What favors a nanobody against UPF0235 protein KDK06_03800

The target is UPF0235 protein KDK06_03800, from Gammaproteobacteria bacterium, and its sequence is: MSWYNWQGADLLLTIHARPNARQAGIDGLHGAALAVRVAAPARDNRANVALCETLADAFAVPRRQVVLERGHGGRDKRLRVIAPPALPDWFLALGGTPPD
The starting binder, a nanobody, is: QVQLVESGGGLVQAGGSLRLSCAASGATFDIDFMTWFRQAPGKEREFVAAVTPSNGSTTYLPSVKGRFTISRDNAKNTVYLQMSSLKPEDTAVYYCGGFNFGLGRGTGSFNYWGQGTQVTVSS

Computed backbone of the complex, before any changes:
Amino acid sequence: MSWYNWQGADLLLTIHARPNARQAGIDGLHGAALAVRVAAPARDNRANVALCETLADAFAVPRRQVVLERGHGGRDKRLRVIAPPALPDWFLALGGTPPD
Amino acid sequence: QVQLVESGGGLVQAGGSLRLSCAASGATFDIDFMTWFRQAPGKEREFVAAVTPSNGSTTYLPSVKGRFTISRDNAKNTVYLQMSSLKPEDTAVYYCGGFNFGLGRGTGSFNYWGQGTQVTVSS
């Protein structure tokens, strides 16, 4: 099982969210998931919004290219990055590969 | 500021073993994860292995999986790369890199690099 997979040009991510962080960011791998710190409380939709913003920053893509698809109420989530034009060094450093 | 210092490189015969170390000093809580890369002459730098200090998760370049093991000693702020069954193709300068999301936000680049340690595998 992988923390990411490609669906055409889109990147699907398995996410383990860590809310209430002092600073948002990529926190490496947690099992078969990408661990992501979120600078927002676990309550309501704010953590989900902050997660998407964090990943948009991490991939250097507009917020609209990051979609939370599953796990709105939990810490284990599936998220889509729509057609990222480039892959950041941190993605490659965690063993990510381009599509095809 | 964070400083990364690699050690443990050297000359070894094919089939042999080496253990590389990467000692981190300074504001080490600024490092979200640490990674080994390598660069052979005339080639691009390539990912070798990564470890996440907070949970111990590891990831490997497929061609080294089963031969190399990355680990971390949290008390020493040191990451190790145990290399076994070495091949001439493993010859490269091995670099330790550190990533902090806040410092590299929007760029995707690593924030900290060591000087590298030479590994030479003779046939």
Every effect described here, like every structure, comes from how a structure prediction model rates the modelled interface, and nothing is measured in a laboratory. Residues are numbered sequentially along each chain as shown.

Problem: The starting nanobody is the first incumbent. One mutant carries the replacement Ser57Asp in CDR2, which trades a small neutral side chain for a negatively charged one. What does the added charge do?

Solution: Predicted binding is essentially unchanged, and the start remains the incumbent. The starting binder has no reliable modelled placement on the target, so the old role of Ser57 cannot be read. In the mutant, Asp57 makes only light contact with target Arg18, Leu29 and His30. Arg18 could welcome a negative charge, but so slight a touch may be too little to matter.

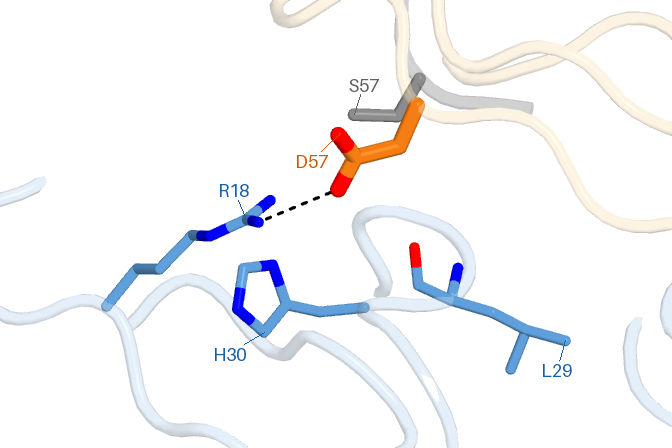
Close-up of Ser57Asp, with the old side chain in gray, the new one in orange and target residues Arg18, Leu29 and His30 in blue. Each close-up shows one of several predicted models, with close polar atoms joined by dashes; the text goes by what most predictions agree on, which may be fewer bonds.

Problem: The next mutant has the replacement Phe33Arg in CDR1. A large, nonpolar aromatic ring gives way to a long, positively charged chain. How does the interface take it?

Solution: The replacement is disfavored by the calculation, a plain loss, and the start stays the incumbent. Neither version has a trustworthy placement, so no contact can be compared. A possible reason is that position 33 needs a nonpolar surface, which arginine largely gives up.

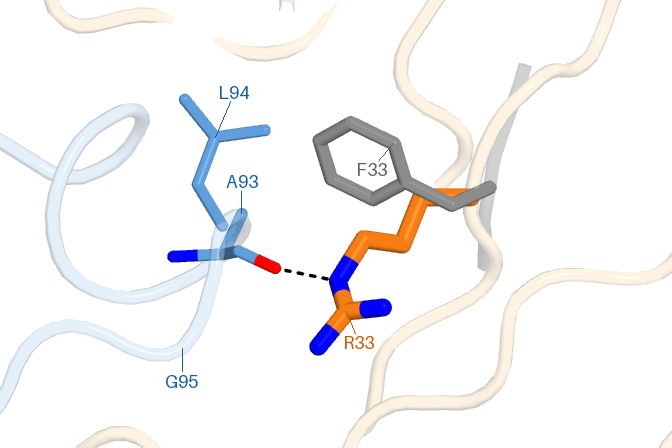
Close-up of Phe33Arg, with target residues Ala93, Leu94 and Gly95 drawn.

Problem: Now the replacement is Ala50Tyr, at a CDR2 position that holds one of the smallest side chains. Is there a benefit in a big aromatic ring with a hydroxyl?

Solution: Predicted binding is weaker, and the mutant is set aside in favor of the start. The model gives no dependable arrangement before or after, so the contacts are silent on the cause. Sheer size is a reasonable suspect, since tyrosine needs far more room than alanine.

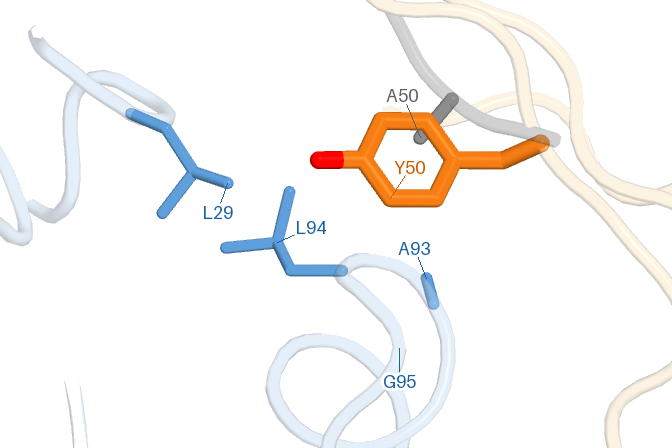
Close-up of Ala50Tyr, with target residues Leu29, Ala93, Leu94 and Gly95 drawn.

Problem: In CDR1, the replacement Asp32Trp swaps a compact, negatively charged side chain for the bulkiest natural one. Does the interface gain from the extra surface?

Solution: The mutant is expected to reduce affinity, by a clear margin, and the start is still the incumbent. Again there is no placement firm enough to show what either side chain touches. The large ring system may simply be too big for this spot, though that remains a guess.

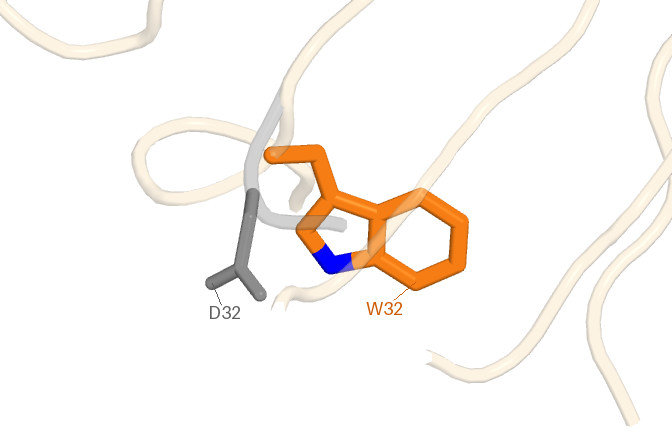
Close-up of Asp32Trp, with no target residue close enough to be drawn.

Problem: Another mutant has the CDR1 replacement Thr35Met. A short side chain with a hydroxyl becomes a longer, flexible, nonpolar one. Which does the model prefer?

Solution: It prefers threonine: the replacement is predicted to diminish binding, and the start is kept. With both arrangements uncertain, no lost or gained contact can be named. Methionine is longer and has no hydroxyl, and either difference could account for the loss.

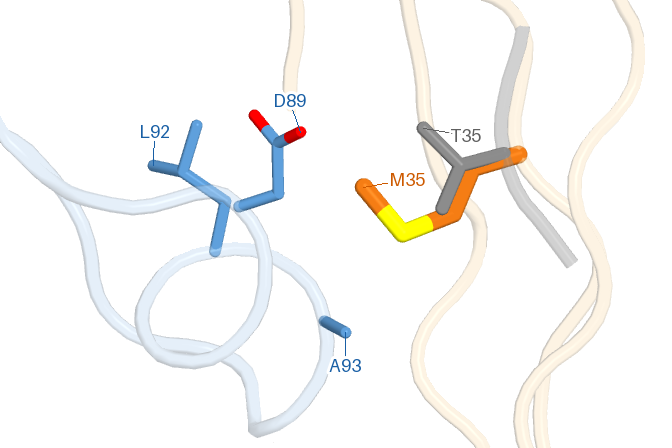
Close-up of Thr35Met, with target residues Asp89, Leu92 and Ala93 drawn.

Problem: The replacement Asn111Leu lies near the end of CDR3. It turns a polar amide into a branched, nonpolar side chain of similar size. What follows from the change in polarity?

Solution: A large predicted gain follows, and the Asn111Leu mutant becomes the incumbent. Leu111 itself has no lasting contact with the target in this model, and the role of Asn111 in the start is unreadable. The contacts therefore do not explain the gain. What does change is that the binder now has a placement clear enough for contacts to be read.

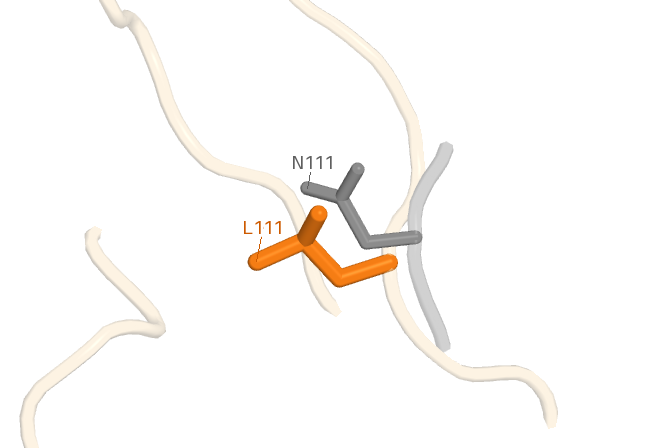
Close-up of Asn111Leu, with no target residue close enough to be drawn.

Problem: One mutant combines two CDR3 replacements, Phe99Tyr and Phe110Lys. The first adds a hydroxyl to an aromatic ring, and the second puts a positive charge where a ring was. What is their joint effect?

Solution: Together they are favored by the calculation, a plain gain, and the double mutant takes over as the incumbent. Phe99 rests against target Asp89 and Trp90, while Tyr99 keeps only Trp90. Phe110 covers target Ala93, a contact that Lys110 does not hold. Leu111, however, now packs against both Asp89 and Ala93. Leucine may be taking over nonpolar cover that Phe110 used to supply, but this mutant alone cannot divide the credit between the two replacements.

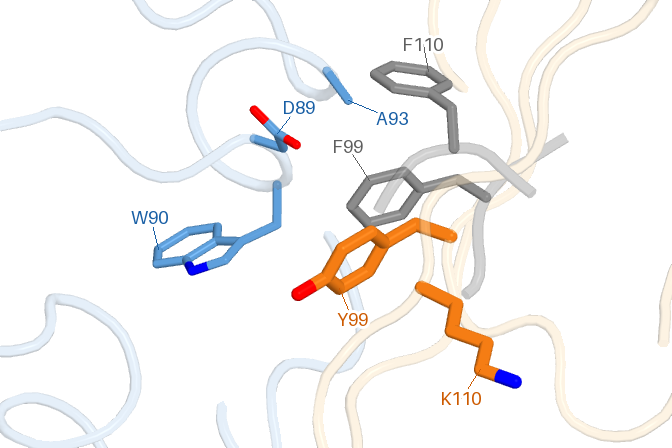
Close-up of Phe99Tyr and Phe110Lys, with target residues Asp89, Trp90 and Ala93 drawn.

Problem: The replacement Tyr99Phe removes the new hydroxyl and leaves Lys110 in place. Does position 99 miss it?

Solution: Hardly at all, since predicted binding stays level and the incumbent keeps Tyr99. Either ring stacks up against target Trp90, which suggests that aromatic character matters here more than the hydroxyl. The result also bears on the previous pair: because phenylalanine does as well at 99, most of that gain probably goes with Phe110Lys.

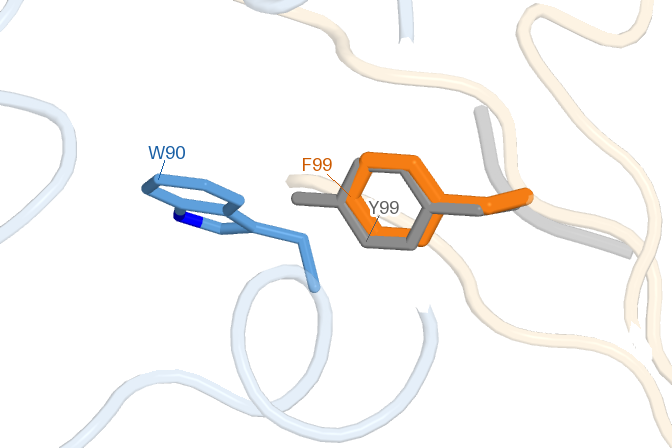
Close-up of Tyr99Phe, with target residue Trp90 drawn.

Problem: Position 57 in CDR2 comes up again, this time with the replacement Ser57His. Can a larger, ring-bearing polar side chain stand in for serine?

Solution: The mutant suffers a large predicted loss, so the incumbent is unchanged. Ser57 lies against target Leu29, and its side chain hydrogen-bonds to the backbone of target Gly31. His57 retains both contacts and adds packing on Gly31. The damage shows in CDR1, where Asp32 no longer touches target Asp27 and Phe33 no longer touches target Gly28. The bulk of histidine may be disturbing these neighbors.

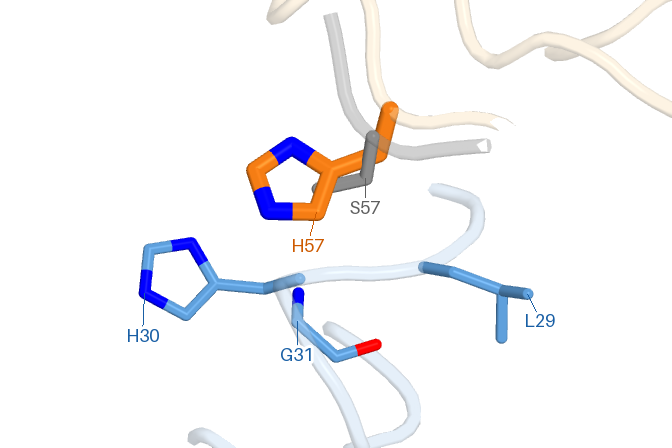
Close-up of Ser57His, with target residues Leu29, His30 and Gly31 drawn.

Problem: Asn55Leu is also a CDR2 replacement, exchanging a polar amide for a nonpolar chain. What happens when the polar group goes?

Solution: The calculation sees no real difference, and the incumbent stands. Asn55 uses its side chain to hydrogen-bond to the backbone of target Leu29. Leu55 loses that bond but packs on target Arg18 and His30. Nearby, Thr52 picks up packing on Asp27, and Ser54 and Ser57 form hydrogen bonds to Arg18 and His30. Against this, Asp32 lets go of Asp27, and both Thr35 and Phe47 let go of Ala93. Gains and losses appear to offset one another.

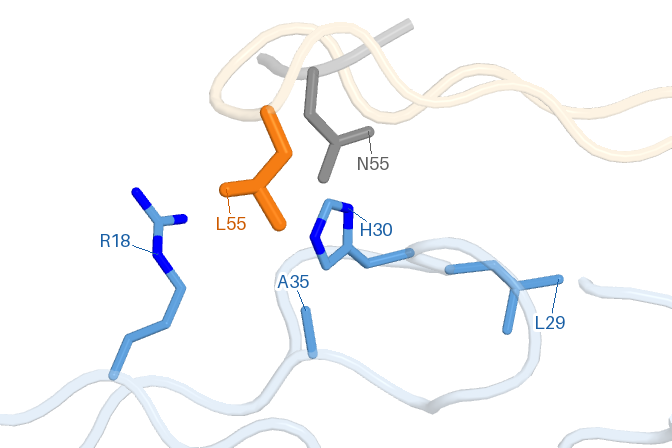
Close-up of Asn55Leu, with target residues Arg18, Leu29, His30 and Ala35 drawn.

Problem: A further CDR2 mutant carries the replacement Thr52Gln. Both side chains are polar and uncharged, but glutamine is longer. Is polarity enough?

Solution: It is not, for predicted binding is much weaker and Thr52 stays in the incumbent. Threonine packs on target Gly28 while its side chain hydrogen-bonds to the backbone of target Leu29. With Gln52 the model loses any reliable placement of the binder. The extra length may not suit a position that sits so close to the target strand.

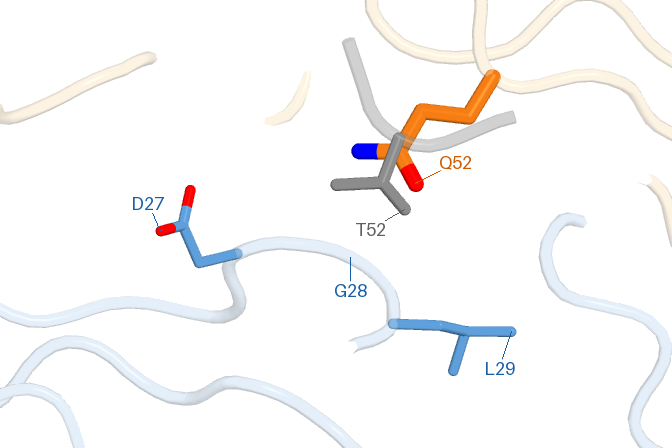
Close-up of Thr52Gln, with target residues Asp27, Gly28 and Leu29 drawn.

Problem: The CDR1 replacement Asp32Arg reverses a charge, from negative to positive. How does the target's surface respond?

Solution: The reversal is strongly disfavored by the calculation, and the incumbent holds. Asp32 forms a salt bridge with target Arg37, although it also sits near the like-charged target Asp27. Arg32 has no stable contact, the binder shifts on the target, and Phe101 in CDR3 loses its packing on target Ile26 and Ala58. A likely reason is that arginine replaces an attraction to Arg37 with a repulsion.

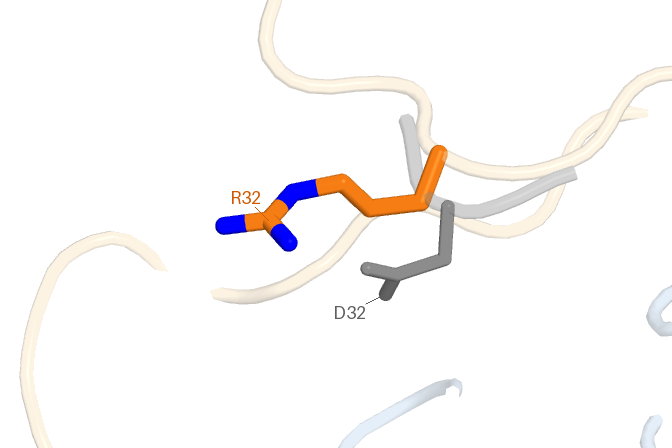
Close-up of Asp32Arg, with no target residue close enough to be drawn.

Problem: In CDR3, the replacement Arg105Thr removes a long, positively charged side chain and leaves a short polar one. Is the charge doing anything?

Solution: Apparently not, as the mutant comes out about even and the incumbent retains Arg105. Neither side chain has a lasting contact with the target, which fits the flat result. This position seems tolerant, at least of this change.

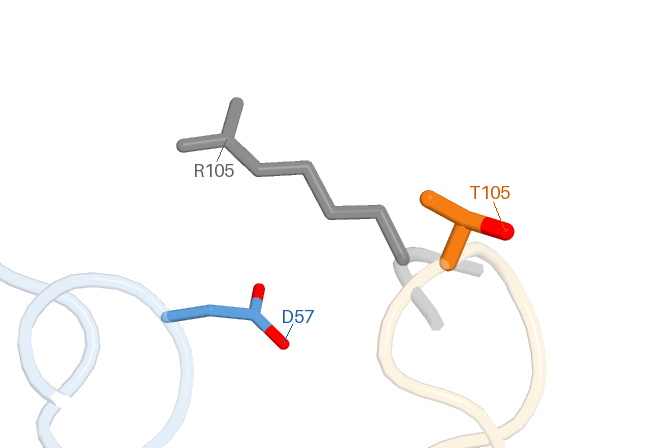
Close-up of Arg105Thr, with target residue Asp57 drawn.

Problem: The replacement Pro53Trp puts a large aromatic side chain in CDR2 in place of a compact, rigid one. What does the model make of it?

Solution: It is expected to enhance affinity, a plain gain, and the Pro53Trp mutant is the new incumbent. The contacts offer no explanation, because neither Pro53 nor Trp53 touches the target consistently. An indirect effect on the loop is conceivable, but nothing here demonstrates one.

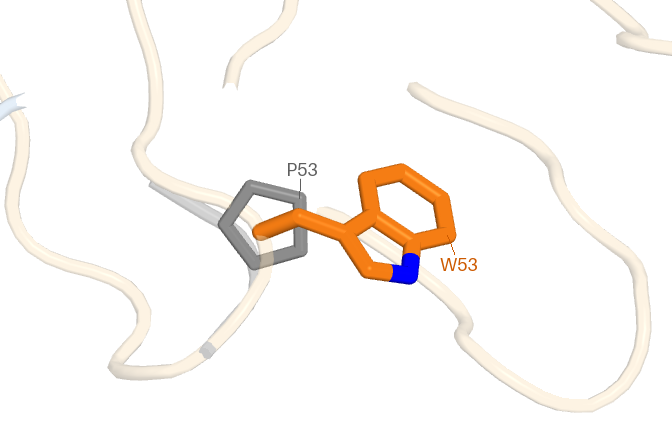
Close-up of Pro53Trp, with no target residue close enough to be drawn.

Problem: Position 50 returns with the replacement Ala50Arg, which brings both length and positive charge to this CDR2 site. Can the interface make room?

Solution: The model says no: the predicted loss is large, and the incumbent keeps alanine. Ala50 packs on target Leu94, a nonpolar helix residue. Once Arg50 is in place, no trustworthy arrangement remains. A long, charged side chain is probably a poor match for such a small, nonpolar contact.

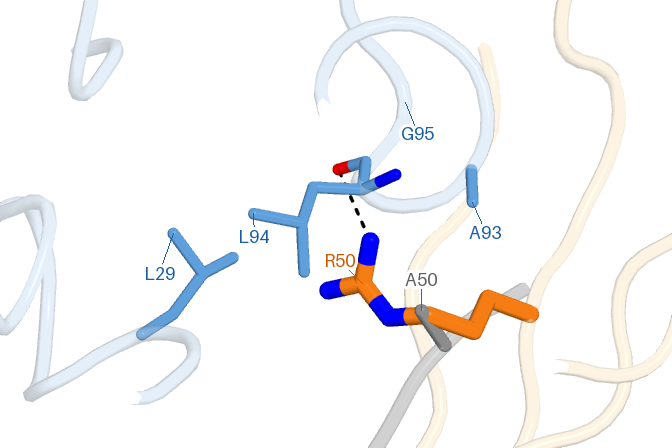
Close-up of Ala50Arg, with target residues Leu29, Ala93, Leu94 and Gly95 drawn.

Problem: The CDR3 replacement Phe101Tyr keeps the aromatic ring and adds a hydroxyl. Does the new polar group earn anything?

Solution: The effect on predicted binding is negligible, and Phe101 stays in the incumbent. Phe101 packs on target Gly25. Tyr101 spreads over target Ala24, Gly25, Ile26 and Ala58, and forms a hydrogen bond to target Asp57. The contacts look richer, yet the calculation gives them no credit, and the model does not show why.

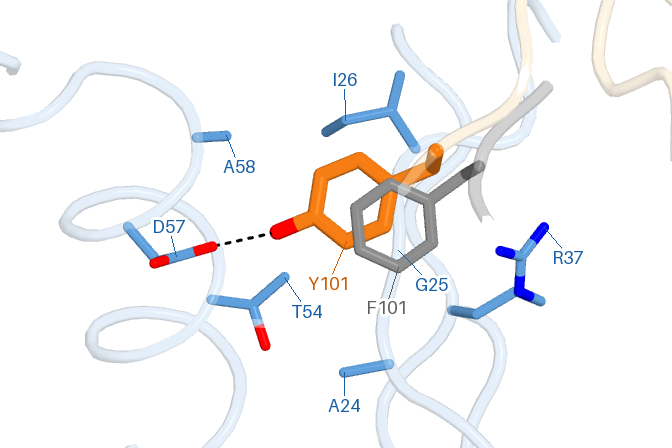
Close-up of Phe101Tyr, with target residues Ala24, Gly25, Ile26, Arg37, Thr54, Asp57 and Ala58 drawn.

Problem: Two neighboring CDR1 replacements arrive together, Asp32Tyr and Phe33Ala. One puts a ring where a charge was, and the other cuts a ring down to a methyl group. Does the pair balance out?

Solution: It does not, because the double mutant is predicted to diminish binding severely, and the incumbent is retained. Asp32 has its salt bridge with target Arg37 and its uneasy closeness to Asp27, while Phe33 packs on target Trp90, Ala93 and Leu94. Neither new side chain has a readable position. Losing the broad nonpolar contact of Phe33 is a plausible cause, but the two replacements are not separated here.

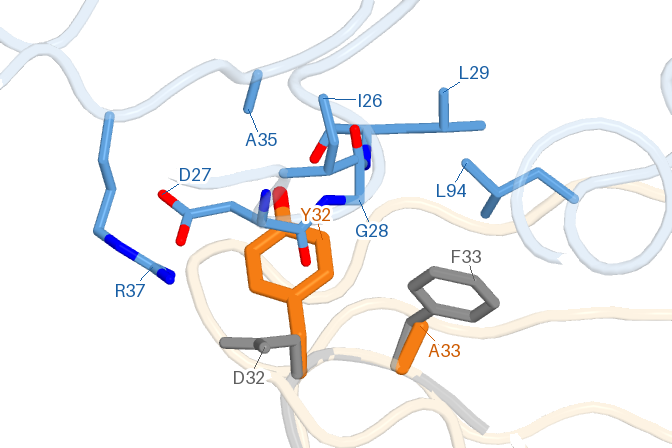
Close-up of Asp32Tyr and Phe33Ala, with target residues Ile26, Asp27, Gly28, Leu29, Ala35, Arg37 and Leu94 drawn.

Problem: Position 32 is changed once more, by the replacement Asp32Leu. The charge disappears, and a mid-sized nonpolar side chain takes its place. What is a salt bridge worth here?

Solution: Less than it might seem, since the mutant shows a plain predicted gain and becomes the incumbent. The salt bridge with target Arg37 is gone, but so is the like charge beside target Asp27. Leu32 lightly touches Ile26, Asp27 and Arg37. Phe101 leaves Gly25 and packs on target Gln23 and Arg37 instead. Relief from the repulsion near Asp27 may outweigh the lost attraction.

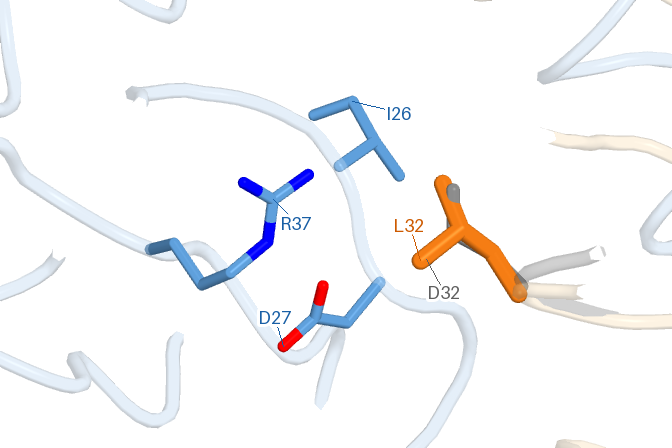
Close-up of Asp32Leu, with target residues Ile26, Asp27 and Arg37 drawn.

Problem: With Leu32 in place, Phe101 has new neighbors. Does the replacement Phe101Tyr fare differently in this setting?

Solution: It makes no appreciable difference to predicted binding, and the incumbent keeps phenylalanine. Both rings pack on target Gln23 and Arg37. Tyr101 adds a hydrogen bond to Arg37, and Leu32 gains packing on Asp27. As the shared ring contact is preserved, the additions may simply contribute little.

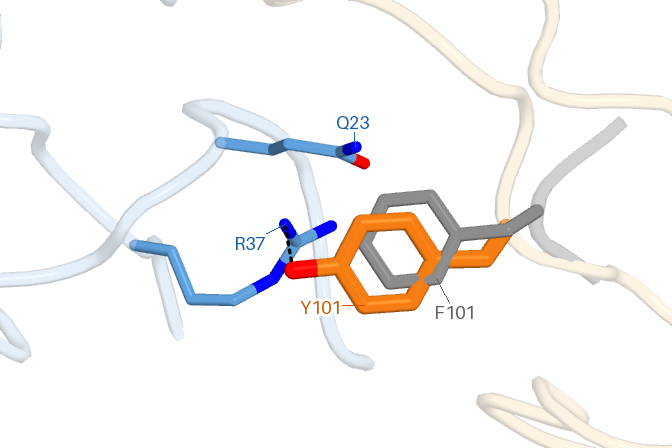
Close-up of Phe101Tyr, with target residues Gln23 and Arg37 drawn.

The last incumbent is the best design overall. It differs from the start by Asp32Leu, Pro53Trp, Phe99Tyr, Phe110Lys and Asn111Leu, and its predicted binding is far stronger. Its sequence is: QVQLVESGGGLVQAGGSLRLSCAASGATFDILFMTWFRQAPGKEREFVAAVTWSNGSTTYLPSVKGRFTISRDNAKNTVYLQMSSLKPEDTAVYYCGGYNFGLGRGTGSKLYWGQGTQVTVSS

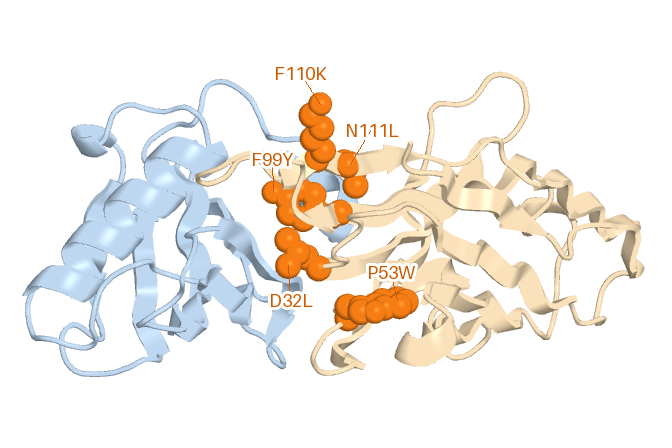
The whole final complex, with the target in pale blue, the binder in pale orange and the side chains that differ from the start as orange spheres.

What does this target want from a binder? The predictions favor nonpolar cover for the target's helix around Trp90, Ala93 and Leu94. In the final model, binder Phe33 packs on all three, with Phe37 and Phe47 from the framework adding to the cover. Position 33 calls for a large nonpolar ring: arginine is disfavored there, and alanine fares badly too, though only in company with Asp32Tyr. Position 99 wants an aromatic ring against Trp90, and tyrosine and phenylalanine serve equally. Leucine at 111 covers Asp89 and Ala93 in the final model, although its first large gain comes without a visible contact.

Along the target strand from Asp27 to His30 and at neighboring Gly31, small polar side chains are favored. Thr52 and Ser57 each combine packing with a hydrogen bond to the target's backbone, and the larger glutamine and histidine are strongly disfavored in their places. Asn55 also bonds to the backbone, but leucine there does about as well. Position 50 should stay small, because both tyrosine and arginine lower predicted binding. Thr35, which packs on Ala93 and bonds to its backbone, is preferred to methionine.

Position 32 lies between Asp27 and Arg37, and there the model prefers uncharged, mid-sized leucine to aspartate. Arginine and tryptophan are to be avoided, and tyrosine is doubtful, having been tried only alongside Phe33Ala. Position 101 needs an aromatic ring, as far as the trials show, and an extra hydroxyl adds nothing noticeable. Lysine at 110 and tryptophan at 53 are favored for reasons the contacts do not reveal, so they are better treated as observations than as rules.